Binding a helical patch on sulfiredoxin

The target is sulfiredoxin, an enzyme that repairs overoxidized peroxiredoxins. The site is a mostly helical surface with an adjoining loop, where alanine, valine and leucine side chains lie among glutamates.

Target sequence: MLRTHTLPIDEVYVPVKRAKTLEAGKVEALANDILENGQTTPIRVRQGKGRYVLIEGYHRLEALRALGEETVTGFVVQARQH

The binder is a 67-residue minibinder that faces this site with two helices.

Starting sequence: PEEELRALRRLLRRFRRVRGLILETLREGPGEETEERLGLYFRIFRVFFRAFRRIIRRLREELEQQQ

All structures and binding outcomes here are computed predictions, with no affinity measurements behind them. Each design is made from, and compared with, the best so far, called the reference. Changes always refer to the binder, and target residues are identified as such.

What follows from F48I, which replaces a second-helix phenylalanine lying against target L35 and L67?

Prediction: Binding is expected to stay about the same, so the starting design remains the reference. I48 keeps target L67 but loses L35, while binder L21 meets target A66. The aromatic ring appears dispensable.

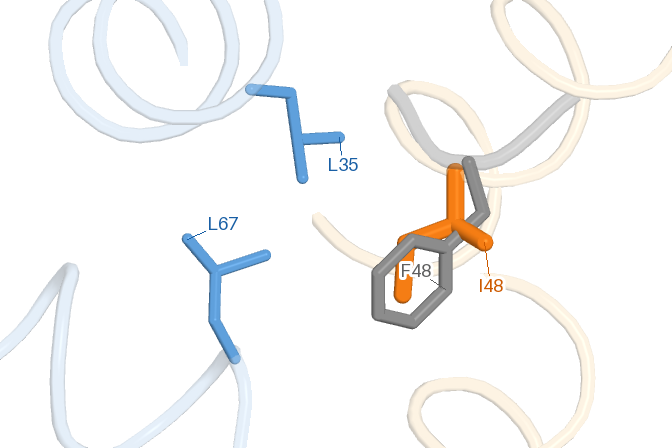
F48I beside target L35 and L67, with the old side chain gray, the new one orange and target residues blue. Here and below, any dashes link polar atoms that lie close in one sampled model; the text counts only contacts that most of the models share.

On the second helix, I44 rests against target A66. How does I44V fare?

Prediction: The change is predicted to impair binding and is dropped. V44 touches target A31 as well as A66, but binder R14 loses its hydrogen bond to the backbone of target L67. In this setting, the shorter side chain may alter how the helices sit.

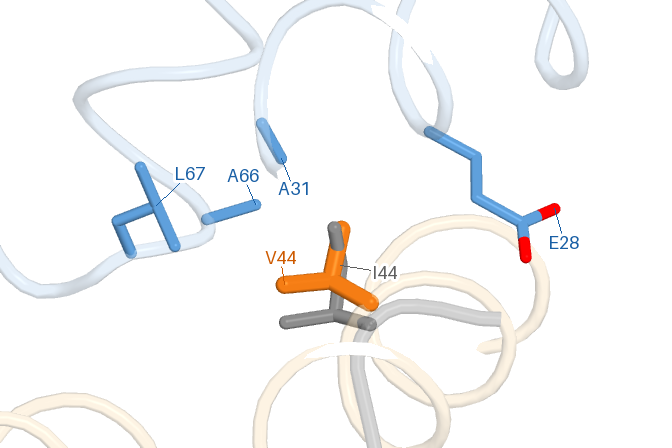
I44V with target E28, A31, A66 and L67.

R17, on the first helix, lies against target G68 and hydrogen-bonds to its backbone. What does R17K do?

Prediction: It is predicted to improve binding, and this design becomes the reference. K17 preserves the contacts with target G68 and adds a salt bridge to target E70. Lysine probably places its positive charge better along this acidic loop.

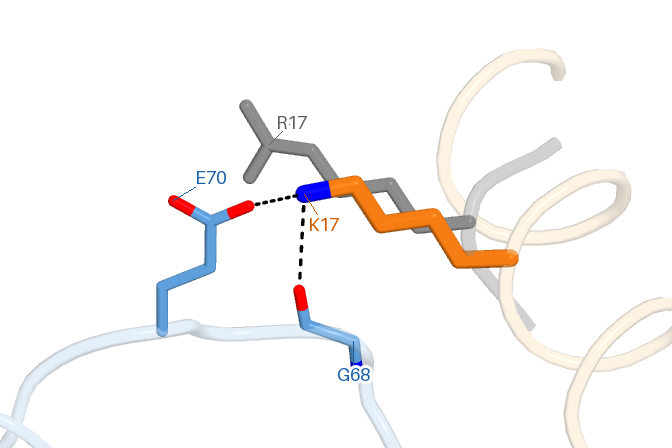
R17K with target G68 and E70.

V47, on the second helix, sits among target E28, A31, N32 and L35. What happens with V47A?

Prediction: Alanine is predicted to impair binding severely, and valine stays. The binder can no longer be placed reliably on the target. A lone methyl group probably leaves too much of this space unfilled.

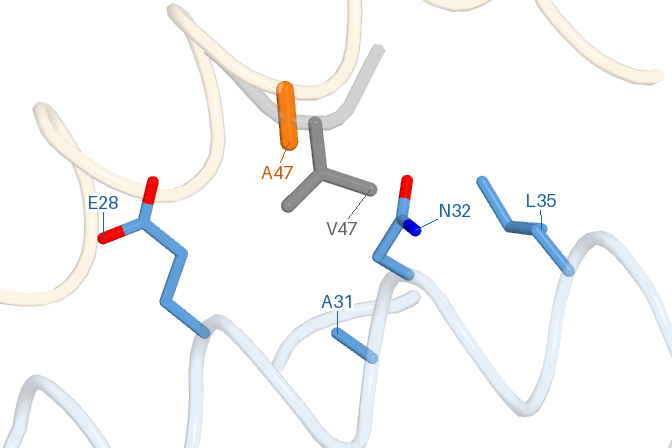
V47A laid onto the earlier design's pose, with target E28, A31, N32 and L35.

What about R43K+R46K+V47H, all on the second helix? Both arginines form salt bridges with target E28, R43 also touches target A24, and V47 occupies the space by target A31 and N32.

Prediction: The combination is predicted to impair binding greatly and is discarded. No dependable bound arrangement emerges. The lysines preserve charge, which makes the larger, more polar histidine a suspect, though its effect is not isolated.

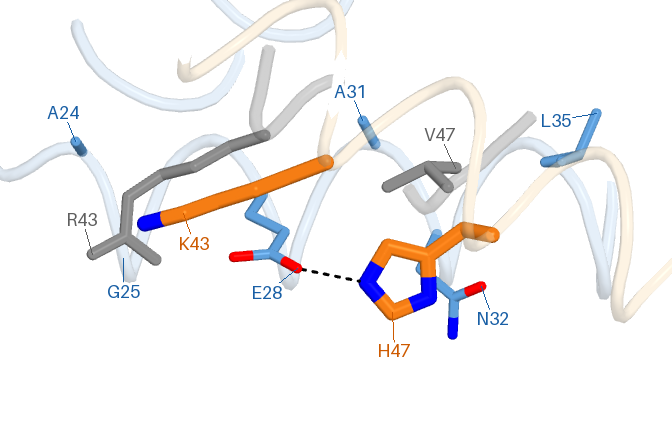
V47H and R43K with target A24, E28, A31, N32 and L35.

G31 lies in the binder's connecting loop and has no lasting contact with the target. What is the effect of G31T?

Prediction: Computed binding is essentially unchanged, and the reference stands. Threonine makes no lasting contact either, consistent with a position away from the interface.

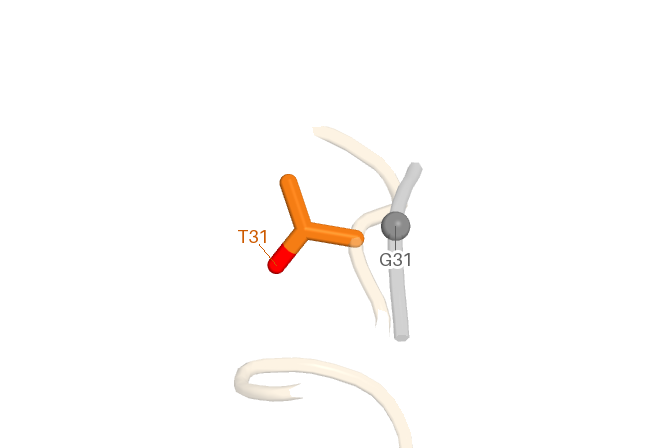
G31T, with no target residue near enough to be drawn.

How does R10D+G31T+I44V compare? Neither first-helix R10 nor loop G31 steadily engages the target, while I44 touches target A66.

Prediction: The design is predicted to bind about as well as the reference and is not adopted. D10 and T31 stay unengaged, and V44 adds target A31. Binder V47 loses target E28, and binder F48 loses target L35. These contacts do not explain why I44V is tolerated here when it was unfavorable earlier.

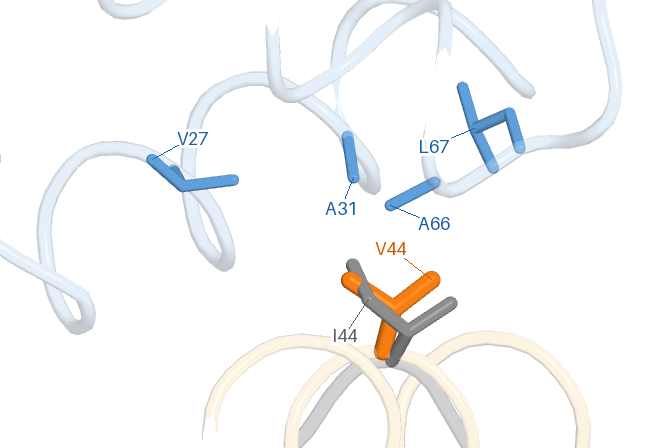
I44V with target V27, A31, A66 and L67.

First-helix R14 touches target L35, hydrogen-bonds to the backbone of target L67 and pairs with target E69. K17 engages target G68 and E70, and R46 pairs with target E28. What comes of R14A+K17R+R46L?

Prediction: These changes are predicted to impair binding sharply, and none is kept. The binder's placement becomes uncertain. Removing positive charges that faced glutamates while reversing R17K is a plausible cause, but the individual costs cannot be separated.

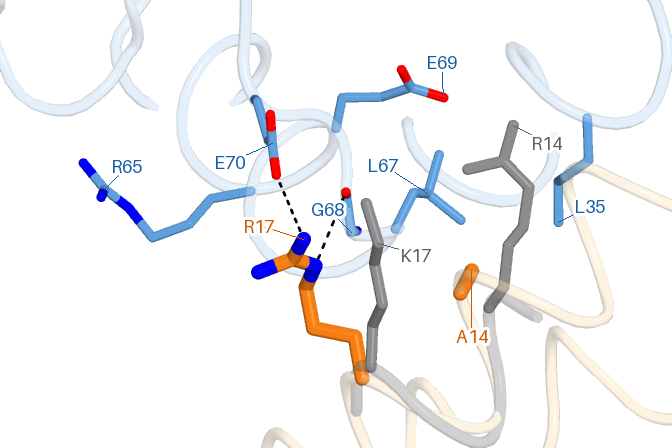
K17R and R14A with target L35, L67, G68, E69 and E70.

What does V18L+F48I+E61R do? First-helix V18 grazes target A66, F48 lies against target L35 and L67, and second-helix E61 has no steady partner on the target.

Prediction: Together they are predicted to improve binding, and all three enter the reference. L18 still only grazes target A66, I48 keeps target L67, and R61 stays unengaged. Elsewhere, binder R14, L21 and I44 gain packing against target L67, A66 and V27, respectively. The helices may settle more snugly, though no single change can take the credit.

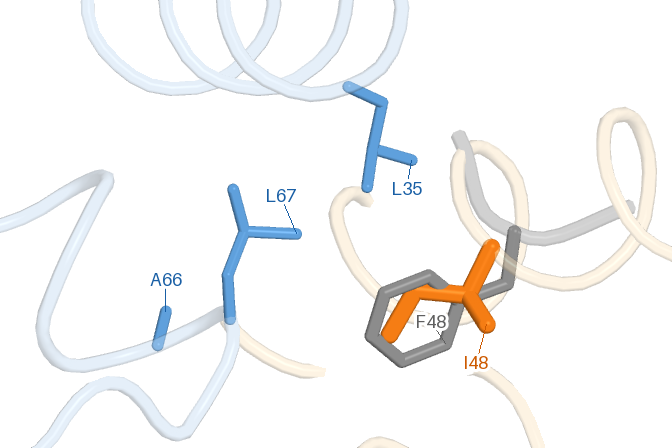
F48I with target L35, A66 and L67.

On the second helix, L40 touches target A24 and V27, and I44 now touches target V27, A66 and L67. What results from L40I+I44V?

Prediction: The pair is predicted to improve binding and is carried forward. I40 adds target L22, while V44 meets target A31, A66 and L67. Binder L18 settles against target A66, L21 shifts from target A66 to R65, and R37 gains a salt bridge to target E62, although V47 loses target L35. Since I44V alone was unfavorable, its value seems to depend on the surrounding residues.

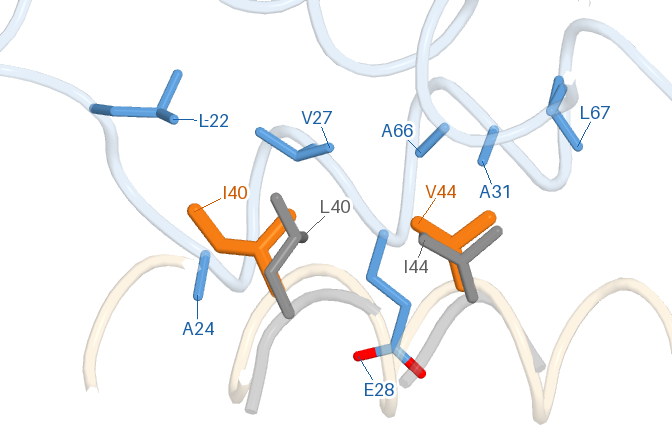
L40I and I44V with target L22, A24, V27, A31, A66 and L67.

R14 engages target L35, L67 and E69, and V44 nestles among target A31, A66 and L67. How does R14I+V44D turn out?

Prediction: It is predicted to impair binding heavily, leaving the reference in place. No trustworthy complex is obtained. Isoleucine cannot reproduce arginine's polar bonds, and aspartate brings charge into a nonpolar patch, so either could be responsible.

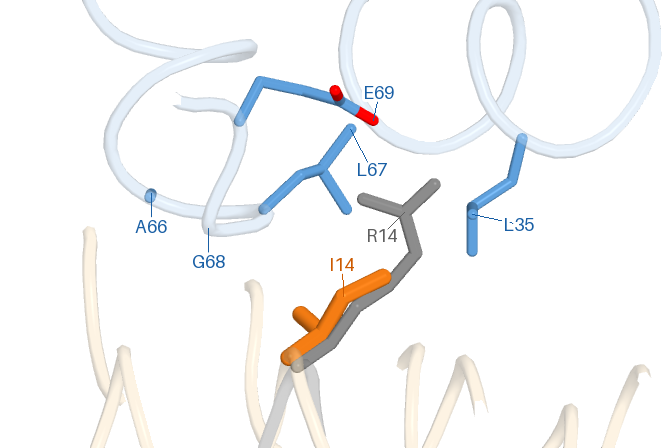
R14I laid onto the earlier design's pose, with target L35, L67 and E69.

What is expected of L21D+E35D+Y41D? First-helix L21 rests on target R65. On the second helix, E35 has no steady target contact and Y41 lies against target A66.

Prediction: This set is predicted to impair binding and is not retained. D21 and D41 both form salt bridges with target R65, while D35 stays unengaged. Binder K17 regains a hydrogen bond to target G68, and R37 touches target R65 but loses its bridge to target E62. The new charge pairs apparently fail to repay that loss and the lost nonpolar packing.

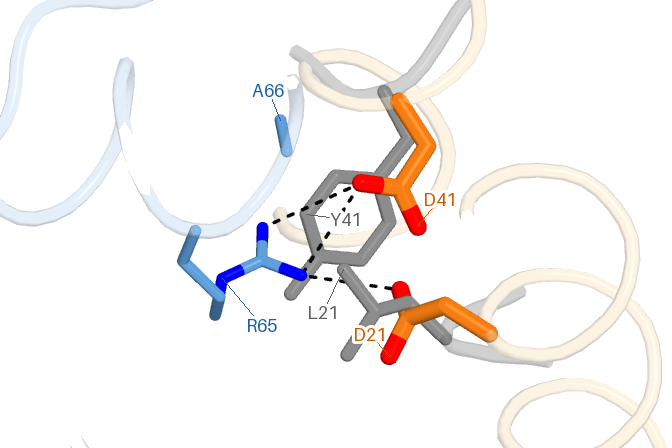
Y41D and L21D with target R65 and A66.

R10 has no steady target partner, R14 engages target L35, L67 and E69, and R43 touches target A24 while pairing with target E28. Where does R10K+R14T+R43N lead?

Prediction: The changes are predicted to impair binding greatly and are set aside. K10 only brushes target E69. T14 keeps the packing and backbone hydrogen bond at target L67, and N43 touches target E28, but the salt bridges at both positions vanish, as does the one from R37 to target E62. Poorer charge pairing is the likely cause.

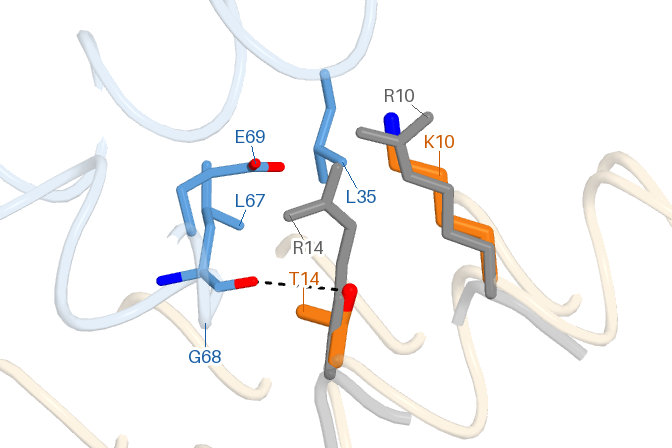
R14T and R10K with target L35, L67, G68 and E69.

On the second helix, R46 pairs with target E28 and A51 lightly brushes target L35. What does R46G+A51S bring?

Prediction: Little difference in binding is predicted, so the reference is kept. G46 gives up the salt bridge, and S51 still only brushes target L35. Binder R43 and R50 also pair with target E28, which may make R46 redundant.

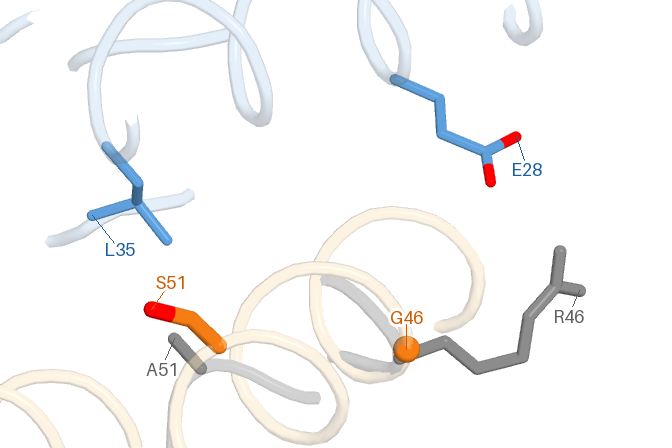
R46G and A51S with target E28 and L35.

In the reference, V47 lies against target A31 and N32. How does V47M perform?

Prediction: Methionine is predicted to impair binding severely and is rejected. It reaches target E28 and L35 as well, but binder R43 loses target A24 and V44 loses target A31. The longer side chain may make its own contacts at the price of pushing its neighbors away.

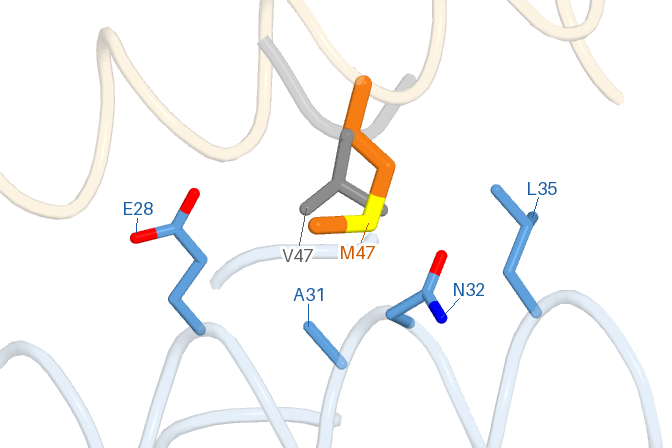
V47M with target E28, A31, N32 and L35.

Second-helix R50 forms a salt bridge with target E28. What follows from R50L?

Prediction: Modelled binding holds roughly level, and the reference stays. L50 has no steady target contact. As with R46, the remaining arginines near target E28 probably suffice.

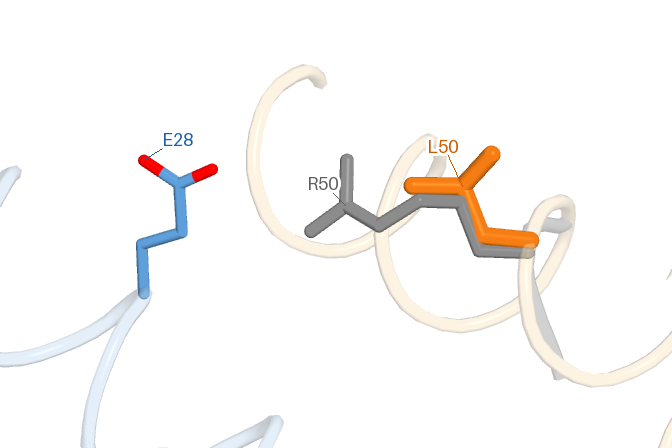
R50L with target E28.

What happens with V47H+I48L, where V47 touches target A31 and N32, and I48 touches target L67?

Prediction: This pair is predicted to impair binding strongly and is dropped. H47 contacts and hydrogen-bonds to target E28 and N32, and L48 moves to target L35. Binder R14, R43 and V44 lose packing against target L35, A24 and L67, respectively. Histidine's bulk may disturb the wider fit, although I48L could contribute.

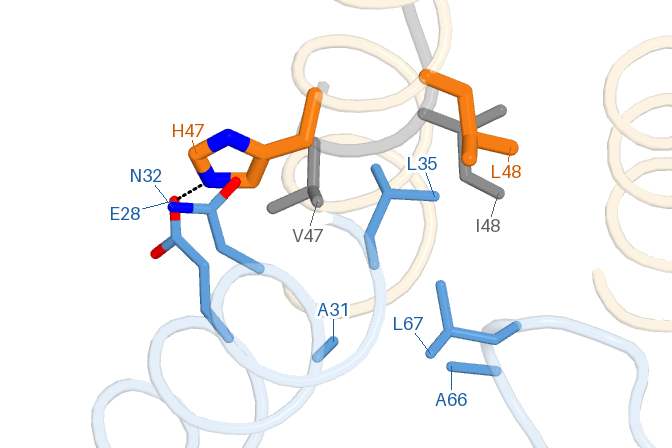
V47H and I48L with target E28, N32, L35 and L67.

Second-helix R37 pairs with target E62, and V44 sits among target A31, A66 and L67. What is the result of R37Q+V44Q?

Prediction: The glutamines are predicted to impair binding greatly, and neither is kept. The binder has no reliable modelled position. Losing a salt bridge and placing a longer, polar side chain against nonpolar residues could both matter.

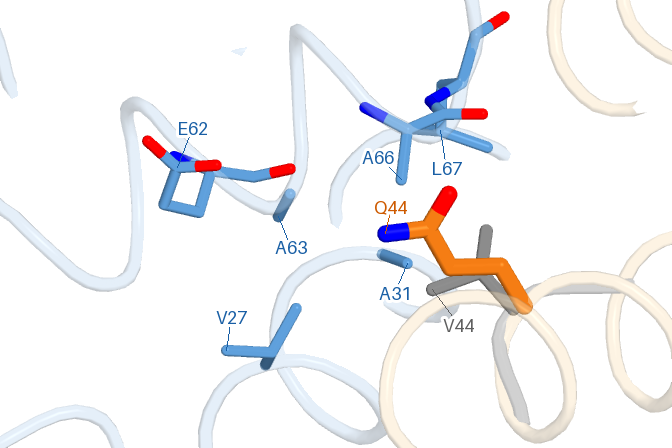
V44Q laid onto the earlier design's pose, with target V27, A31, E62, A66 and L67.

First-helix L11 makes no lasting target contact, while Y41 rests on target A66. How does L11I+Y41D fare?

Prediction: The combination is predicted to impair binding severely, so the reference is unchanged. No convincing complex is found. Both designs containing Y41D fare poorly, suggesting that tyrosine's packing is useful, but the contacts do not explain why this one suffers more.

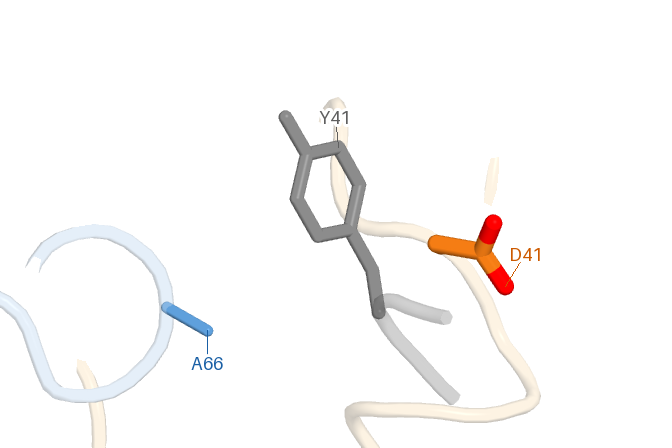
Y41D with target A66.

The best design overall carries R17K+V18L+L40I+I44V+F48I+E61R. It is predicted to bind far better than the starting design, and its interface is modelled with confidence.

Final sequence: PEEELRALRRLLRRFRKLRGLILETLREGPGEETEERLGIYFRVFRVIFRAFRRIIRRLRRELEQQQ

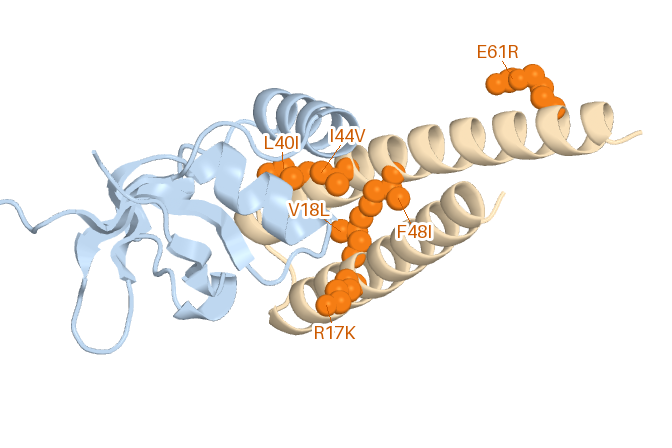
The whole final complex, with the target pale blue, the binder pale orange and side chains that differ from the start as orange spheres.

The predictions favor a closely fitted nonpolar center. On the binder's second helix, I40 covers target L22, A24 and V27, V44 meets target A31, A66 and L67, and V47 sits against target A31 and N32. Position 47 appears to need valine's compact shape, since every design with alanine, methionine or histidine there does much worse. Position 44 suits a branched nonpolar residue, with valine favored alongside I40, while position 48 accepts isoleucine or phenylalanine. Binder L18, L21 and Y41 extend the packing over target R65 and A66.

Around that center, the predictions favor positive side chains facing the target's glutamates: R14 with target E69, K17 with target E70, R37 with target E62 and R43 with target E28. Binder R54 pairs with target E36 but is untested, and either R46 or R50 appears expendable. The changes to avoid are resizing position 47 and, judging from combined changes, putting polar residues at 44, placing aspartate at 41 or removing the charge at 14. A new local contact is seldom favored when it comes at the expense of the surrounding fit.